# An antibody Fv against a Thermaerobacter nucleotidyltransferase domain

One tryptophan stands out on this helical site: in the starting model, side chains from the heavy chain (VH) and from all three loops of the light chain (VL) gather around it. It belongs to our target, a nucleotidyltransferase domain-containing protein from Thermaerobacter.

Target sequence: MDEGLRRVFPAAADSEREALGMAVGRVLAEWDELDFALGFGSFFEGLPYRDLDVALHSRDGRPLDEATLAAIGRACERVVRLPVDVVDLVAAPLPLRFWASRGIALLVRNPERLADWKERTWLAYWDMAWMYRQQWRDLVRP

Starting Fv: VH: QVQLVQSGAEMKKPGASVKVSCKASGYTYTDSLDHWVRQAPGQGLEWMGWILFAFGRTNYAQKFQDWVTMTRDTSINTAYMELRLRSDDTAVYYCARFTIVSPTEIRSDWGQGTLVTVSS VL: DIQMTQSPSFLSASVGDRVTITCRASQGIGNYLAWYQQKPGKAPKLLIYAASTLARGVPSRFGGSGSGTEFTLTISSLQPEDFATYYCQQLSLESGTFGPGTKVEIK

This is the structural model for those sequences.
């Protein structure tokens, strides 16, 4: 996304990824409109990274507005002192939702709702996988 | 290298059940879609259904809806197919694992097959 | 309940020939069609999925085309290792119905 404007950090150690994931989760918990959040992308996969990718899902299933997303991103950045990119899962295209669904949990208010969302996402992705081949290549960048 | 190893051949009578296992080795993917397919001697391939390995969700072919149960144990990376047998269920039973390995590539891996012989 | 048919049921061809196998679905299935090769005593091998996408490691002489209700598998120059039985399959979350197969023998 925001490429070439920020330096690339070396892969974070397992303990650092766990600690920063917990710190992000504590920040996110202050936002009552969030149901769950997932960490995905290079940082959470233990690869060299430019930012922390954080996916958010609202409690009411409606898209979060841009001001809210920006405020959440800034709140996370203040705590972790690294760039944070936030994604709204309600508004995200299916390939991005599938990628994020394989990430780690940062905030889970109800484990059953998260599991149901993942199952629906995975079924939808398998149903559409053959047809998304070309588009998926363009959207997903490690 | 992915390898699917199925349980050994079985001989059964009509009315008994058989439970065939399919264990994946060489990797620990849990995001697979696992199909079961059978082939009677000298006949074509017949689809029985699939299981979404991570969640246990199943979809059975209508012919098998009341006869087959597909399950899995994620802790040992093993899928199971249990079939209540009738006299015409003699066949080789295959597991086939589909995995998304990249945005542009789907991988298919097949077990070696399990012969189930039903005789009165 | 989708029915799948294949034609021909059997063909005999020489090394180097172009071979075409047709698969028909009783209802439209979009591009949810796979092709398999099976040799005696072996598990099937996936050749093509999504009607035209070649699976990893499959030689480029294999090709697939079609959509809706009519699909073809083409082998552009038949090789000795290509004699086998070929199956089409509706491959989707709704169904995995196979066609009856086409046996390809070398003259």
């Amino acid at each position: 996304m925001d490429e070439g404007l920020r330096r690339v950090f070396p892969a974070a150690a397992d303990s650092e990824r766990e600690a920063l994931g917990m710190a992000v989760g504590r920040v996110l918990a202050e936002w009552d409109e969030l149901d769950f959040a997932l960490g995905f992308g290079s940082f959470f996969e233990g690869l060299p990274y430019r930012d922390l990718d954080v996916a958010l899902h609202s409690r009411d299933g409606r898209p979060l507005d841009e001001a809210t997303l920006a405020a959440i991103g800034r709140a996370c950045e203040r705590v972790v002192r690294l760039p944070v990119d936030v994604v709204d899962l309600v508004a995200a295209p299916l390939p991005l939702r599938f990628w994020a669904s394989r990430g780690i949990a940062l905030l889970v208010r109800n484990p059953e709702r998260l599991a149901d969302w993942k199952e629906r996402t995975w079924l939808a992705y398998w149903d559409m996988a053959w047809m998304y081949r070309q588009q998926w290549r363009d959207l997903v960048r490690p | 290298q992915v390898q699917l190893v199925q349980s050994g051949a079985e001989m059964k009578k009509p009315g008994a059940s058989v439970k065939v296992s399919c264990k994946a080795s060489g990797y620990t993917y849990t995001d697979s879609l696992d199909h079961w397919v059978r082939q009677a001697p000298g006949q074509g391939l017949e689809w029985m259904g699939w299981i979404l390995f991570a969640f246990g969700r199943t979809n059975y072919a209508q012919k098998f809806q009341d006869w087959v149960t597909m399950t899995r144990d994620t802790s040992i990376n093993t899928a199971y197919m249990e079939l209540r047998l009738r006299s015409d269920d003699t066949a080789v039973y295959y597991c086939a694992r589909f995995t998304i390995v990249s945005p542009t590539e789907i991988r298919s891996d097949w077990g070696q097959g399990t012969l189930v012989t039903v005789s009165s | 309940d989708i029915q799948m048919t294949q034609s021909p049921s059997f063909l005999s061809a020489s090394v180097g020939d172009r071979v075409t196998i047709t698969c028909r679905a009783s209802q439209g299935i979009g591009n949810y069609l796979a092709w398999y090769q099976q040799k005696p005593g072996k598990a099937p091998k996936l050749l093509i999925y999504a009607a035209s996408t070649l699976a990893r490691g499959v030689p480029s002489r294999f090709g697939g085309s079609g959509s809706g209700t009519e699909f073809t598998l083409t082998i552009s120059s038949l090789q000795p290792e290509d004699f086998a039985t070929y199956y089409c399959q509706q491959l989707s979350l709704e169904s995995g119905t196979f066609g009856p197969g086409t046996k390809v023998e070398i003259k």

That tryptophan is W130, and the target's W122 and W126 precede it on successive helical turns. Numbering runs sequentially along each chain. Every structure and every change in binding here is computed, and none is checked by measurement. Each trial mutates the template, meaning the best design so far.

## CDR-L3 and CDR-H1

Trial 1. VL L91, in CDR-L3, rests against the target's W130. Should we prioritize VL L91→I?

Result: There is no particular reason to, as predicted binding is about the same. Isoleucine also touches W130, which apparently accepts either branching pattern. The template stays.

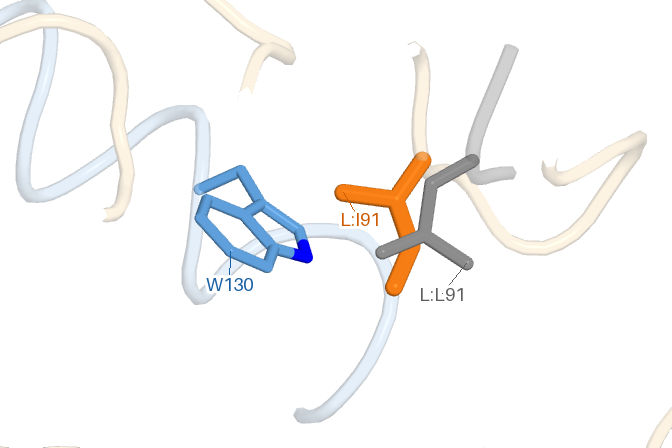
VL L91→I beside the target's W130, with the old side chain gray, the new one orange and target residues blue. Here and below, any dashes link polar atoms that lie close in one sampled model; the description keeps to bonds found in a majority of the models.

Trial 2. Now combine VL L91→I with VH T30→D and VL E94→S. VH T30, in CDR-H1, only grazes the target's W122, and VL E94, in CDR-L3, has no lasting contact. Which binds more strongly, variant or template?

Result: The variant is predicted to, and becomes the template with all three mutations. VH D30 settles against W122, VL I91 stays on W130, and VL S94 still makes no steady contact. VH Y29, D31 and F55 gain contacts with the target's R102, F98 and A115, respectively. The heavy chain seems better seated, though this trial cannot assign the credit.

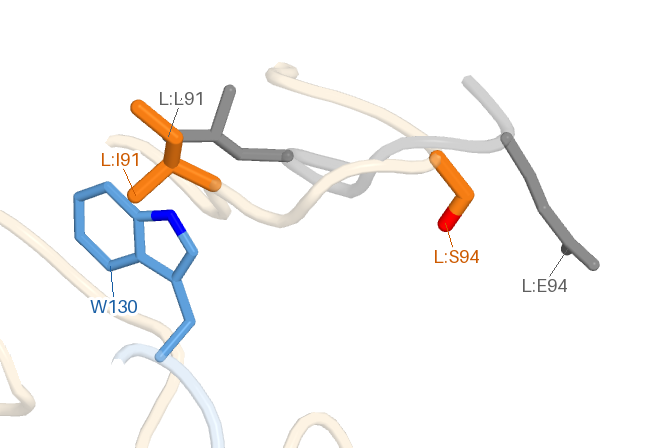
VL L91→I and VL E94→S, shown with the target's W130.

## Around the target's L123, R102 and M131

Trial 3. VH L52, in CDR-H2, lies against the target's L123. What does VH L52→R do to binding?

Result: A large predicted reduction, so we discard it. The model cannot place this Fv reliably, leaving no contacts to read. A long, charged side chain plausibly fits poorly where two leucines met.

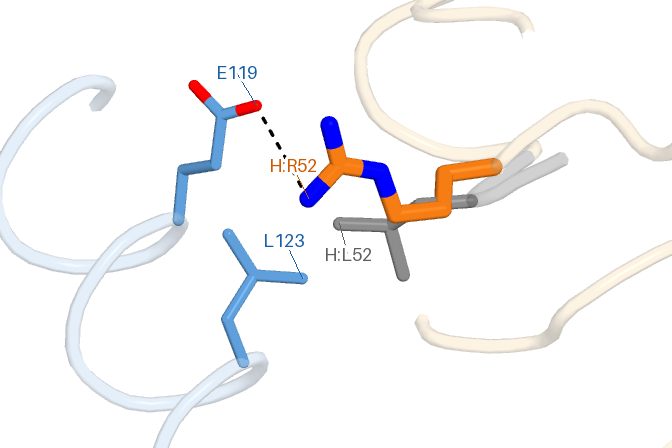
VH L52→R near the target's E119 and L123.

Trial 4. VH D31, in CDR-H1, forms a salt bridge with the target's R102, touches its F98 and W122, and makes a backbone hydrogen bond to its W126. Is VH D31→Y worth prioritizing?

Result: No, predicted binding falls. Tyrosine keeps the other contacts, but offers R102 packing and a hydrogen bond instead of an opposite charge. VL I91 gains a backbone hydrogen bond to W130, while VH Y29, I100 and I106 each lose a contact. A neutral ring is probably a poor substitute for the carboxylate.

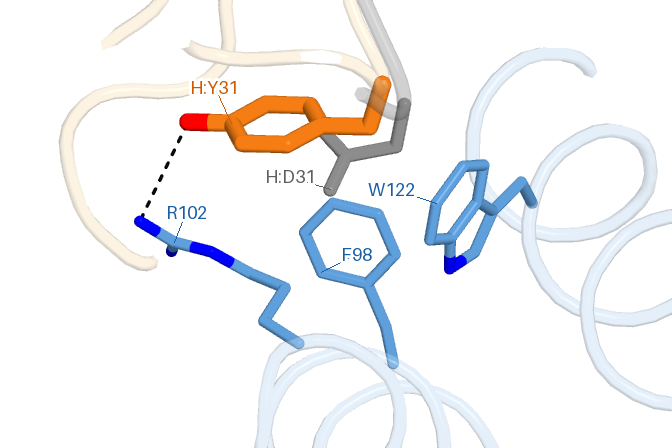
VH D31→Y among the target's F98, R102 and W122.

Trial 5. VL N31, in CDR-L1, brushes the target's W130 and M131. How does VL N31→V rank against the template?

Result: They look equivalent in the prediction, and the template stands. Valine does lean on M131, but a small hydrophobic contact at the rim apparently adds little.

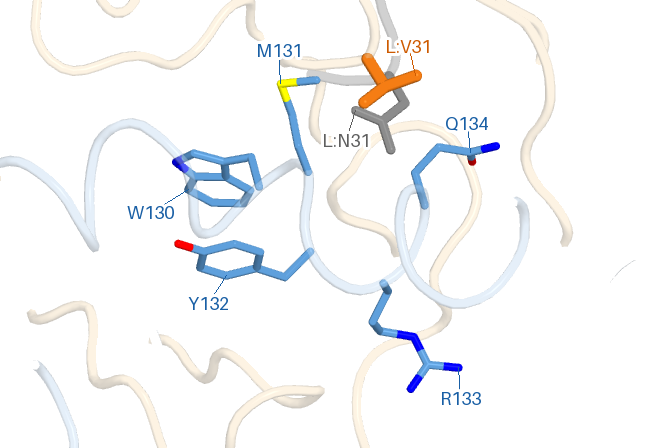
VL N31→V alongside the target's W130 through Q134.

Trial 6. Return to VH D31, the partner of the target's R102. What is the outcome of VH D31→F?

Result: Predicted binding drops, and the aspartate stays. Phenylalanine touches the target's F98 and W122, but the salt bridge and backbone hydrogen bond disappear. VH I100 and P103 lose the target's W99, and I100 loses its backbone bond to R102. Both rings fare worse than aspartate, suggesting that this position needs charge, small size or both.

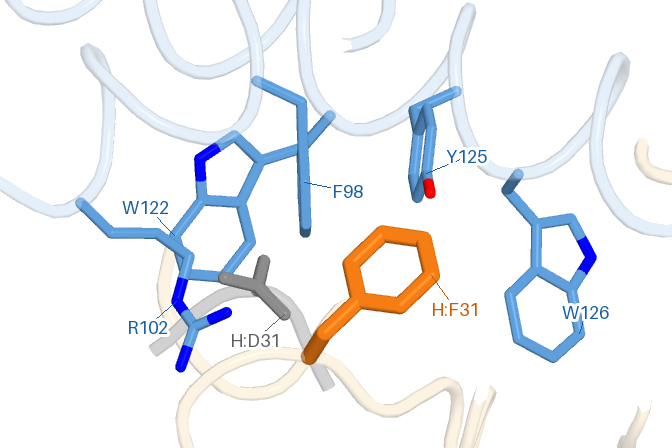
VH D31→F with the target's F98, R102, W122, Y125 and W126.

## The heavy loops over W126

Trial 7. In CDR-H3, VH F98 contacts the target's W126 and W130, VH S102 skims its W99, and VH P103 touches W99 and makes a backbone hydrogen bond to its R133. Should we prioritize VH F98→L, S102→Q and P103→D together?

Result: No, predicted binding falls sharply. Leucine keeps only W126, glutamine scarcely reaches R102, and aspartate makes a backbone hydrogen bond to Y125 instead. VH T104 gains a hydrogen bond to R133, but VH I100 loses the target's F98 and W99, and VH Y29 loses R102. Removing an aromatic ring and a rigid proline may reshape the loop, though no single mutation can be blamed.

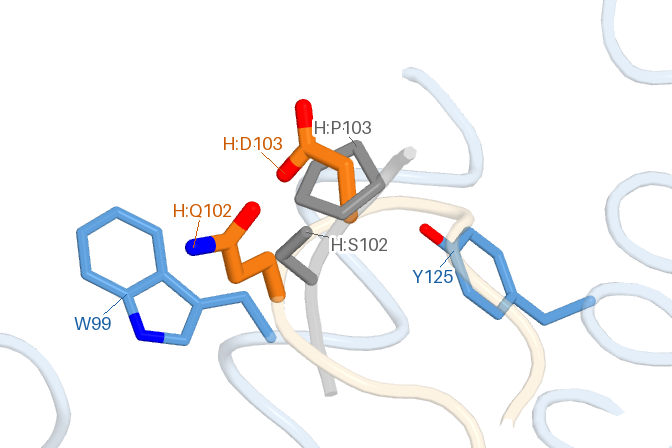
VH P103→D and VH S102→Q near the target's W99 and Y125.

Trial 8. VH L33, in CDR-H1, sits on the target's W126. Which binds more strongly, VH L33→V or the template?

Result: The template, by a wide predicted margin. Valine still reaches W126, but VH D30, D31 and F55 lose contacts with the target's W122, F98 and A115, respectively. Perhaps the shorter side chain makes the Fv shift to maintain that contact, at its neighbors' expense.

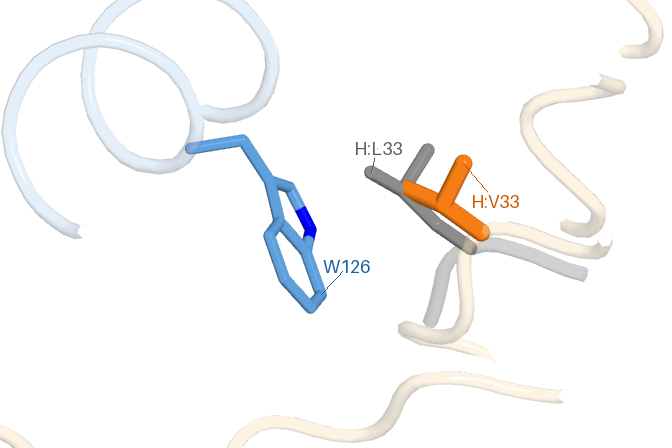
VH L33→V against the target's W126.

## CDR-L2 and the tip of CDR-H3

Trial 9. VL A55, in CDR-L2, has no steady contact with the target. What happens with VL A55→Q?

Result: A predicted improvement, and this variant becomes the template. Glutamine makes no steady target contact either, so the interface does not explain the gain. An effect within the Fv is possible.

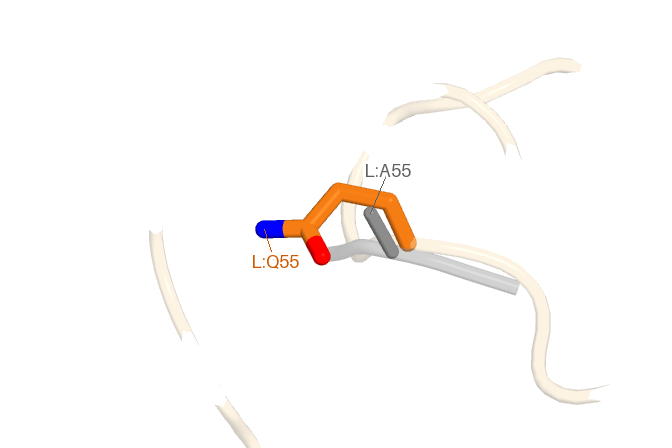
VL A55→Q, with no target residue near enough to draw.

Trial 10. VH L52 meets the target's L123, VH P103 its W99 and R133, and the framework residue VL Y49 its W130. Do VH L52→T, VH P103→F and VL Y49→H together deserve priority?

Result: No, predicted binding is far weaker. Threonine hardly reaches L123, phenylalanine lies against the target's P95, Y125 and V140 instead of proline's partners, and histidine retains W130. VH T104 and VL Y32 add contacts, but VH Y29, D31 and F55 each lose one. Thinner packing on L123 would fit trial 3, although any of the three mutations could be responsible.

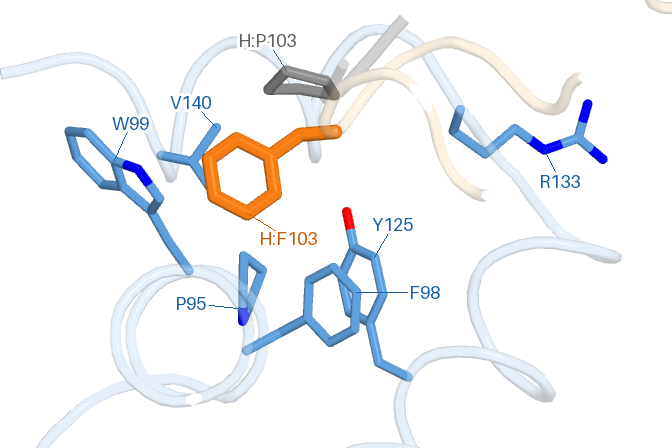
VH P103→F amid the target's P95, F98, W99, Y125, R133 and V140.

Trial 11. VH T104, in CDR-H3, only just reaches the target's R133. Which ranks higher, VH T104→R or the template?

Result: Neither, as their predicted binding is similar, and we keep threonine. Arginine makes equally little contact with R133. There is probably room here for the two positive charges to stay apart.

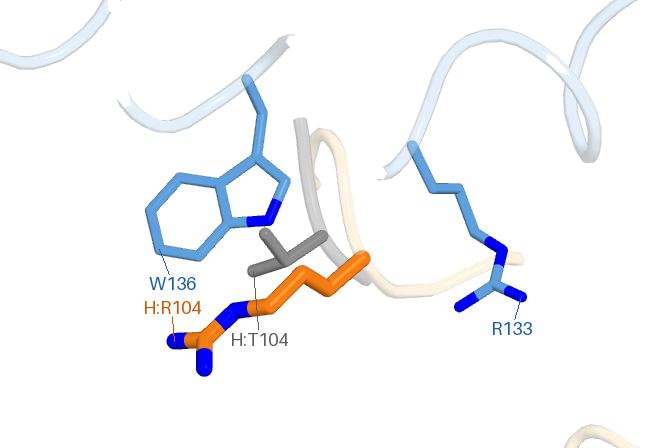
VH T104→R near the target's R133 and W136.

## Along the helix from A115 to W130

Trial 12. VH D30 rests on the target's W122. What is the outcome of VH D30→T, which restores the starting residue?

Result: A large predicted reduction, so aspartate remains. Threonine merely grazes W122, while VH Y29 loses the target's R102, VH R57 its L123, and VL L93 its W126. This isolates one mutation from trial 2 and suggests that D30 drives much of that gain, perhaps by positioning CDR-H1.

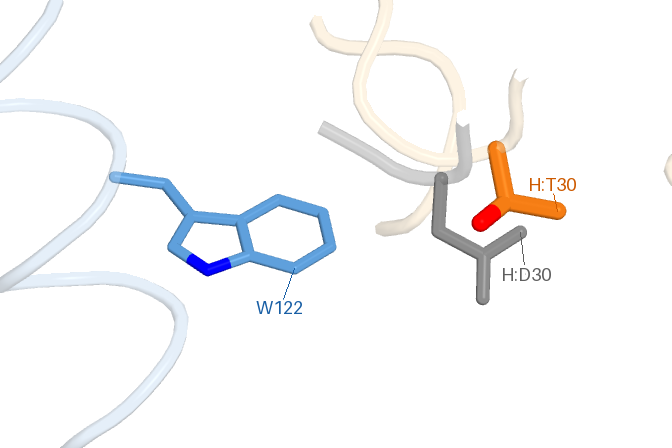
VH D30→T beside the target's W122.

Trial 13. VH T99, in CDR-H3, has only a glancing contact with the target's W126. Should we prioritize VH T99→S?

Result: Yes, predicted binding rises, and this is the new template. Serine touches W126 just as lightly, so the contacts offer no explanation. Shedding a methyl group might ease the loop's conformation.

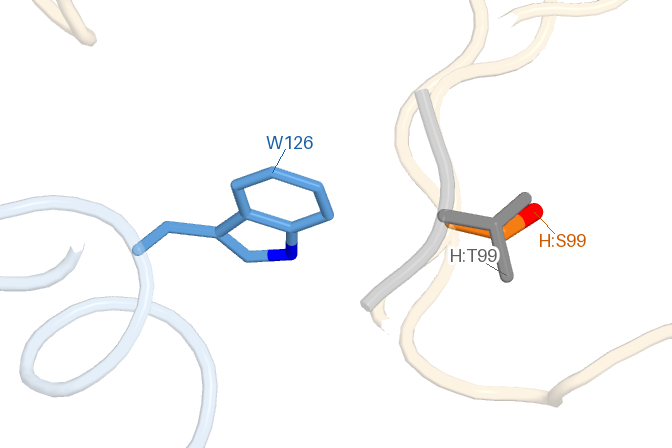
VH T99→S next to the target's W126.

Trial 14. In CDR-H2, VH F55 covers the target's A115, K118, E119 and W122, while VH R57 forms a salt bridge with E119 and touches L123. VL Y49 lies on the target's W130. How do VH F55→L, VH R57→I and VL Y49→F together rank against the template?

Result: The template is predicted to bind far more strongly. The variant has no dependable modelled placement. Giving up a broad ring and a salt bridge is a plausible cause, but the three effects cannot be separated.

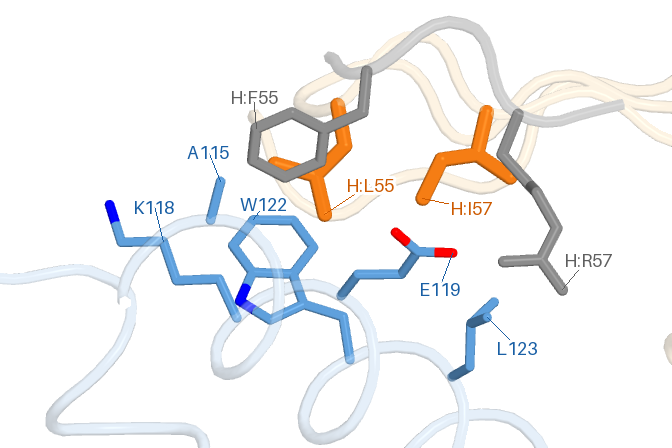
VH F55→L and VH R57→I by the target's A115, K118, E119, W122 and L123.

## What the target wants from a binder

The best design comes from trial 13 and carries VH T30→D and T99→S with VL A55→Q, L91→I and E94→S. Its interface is confidently modelled, and its predicted binding is far better than that of the starting Fv.

Final Fv: VH: QVQLVQSGAEMKKPGASVKVSCKASGYTYDDSLDHWVRQAPGQGLEWMGWILFAFGRTNYAQKFQDWVTMTRDTSINTAYMELRLRSDDTAVYYCARFSIVSPTEIRSDWGQGTLVTVSS VL: DIQMTQSPSFLSASVGDRVTITCRASQGIGNYLAWYQQKPGKAPKLLIYAASTLQRGVPSRFGGSGSGTEFTLTISSLQPEDFATYYCQQISLSSGTFGPGTKVEIK

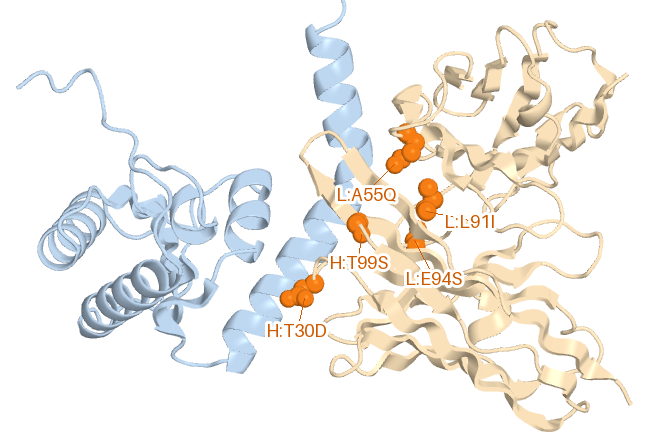
The whole final complex, with the target pale blue, the binder pale orange and side chains that differ from the start as orange spheres.

The predictions favor hydrophobic cover for the target's helical stripe: VH F55 on W122, VH W50 and L52 with VL L93 on L123, VH L33, F98, I100 and I106 on W126, and VL Y32, Y49 and I91 on W130. Leucine serves as well as isoleucine at VL 91.

They also favor aspartate at VH 30, against the target's W122, and at VH 31, paired with its R102. Serine at VH 99 and glutamine at VL 55 are preferred for reasons the contacts do not reveal, while VL 31 and VH 104 tolerate the substitutions tried.

The models argue against rings at VH 31, threonine at VH 30, shortening VH L33 to valine, and arginine at VH 52. Keeping VH F55, F98, P103 and the salt bridge from VH R57 to the target's E119 also looks prudent, though these are tested only in combinations.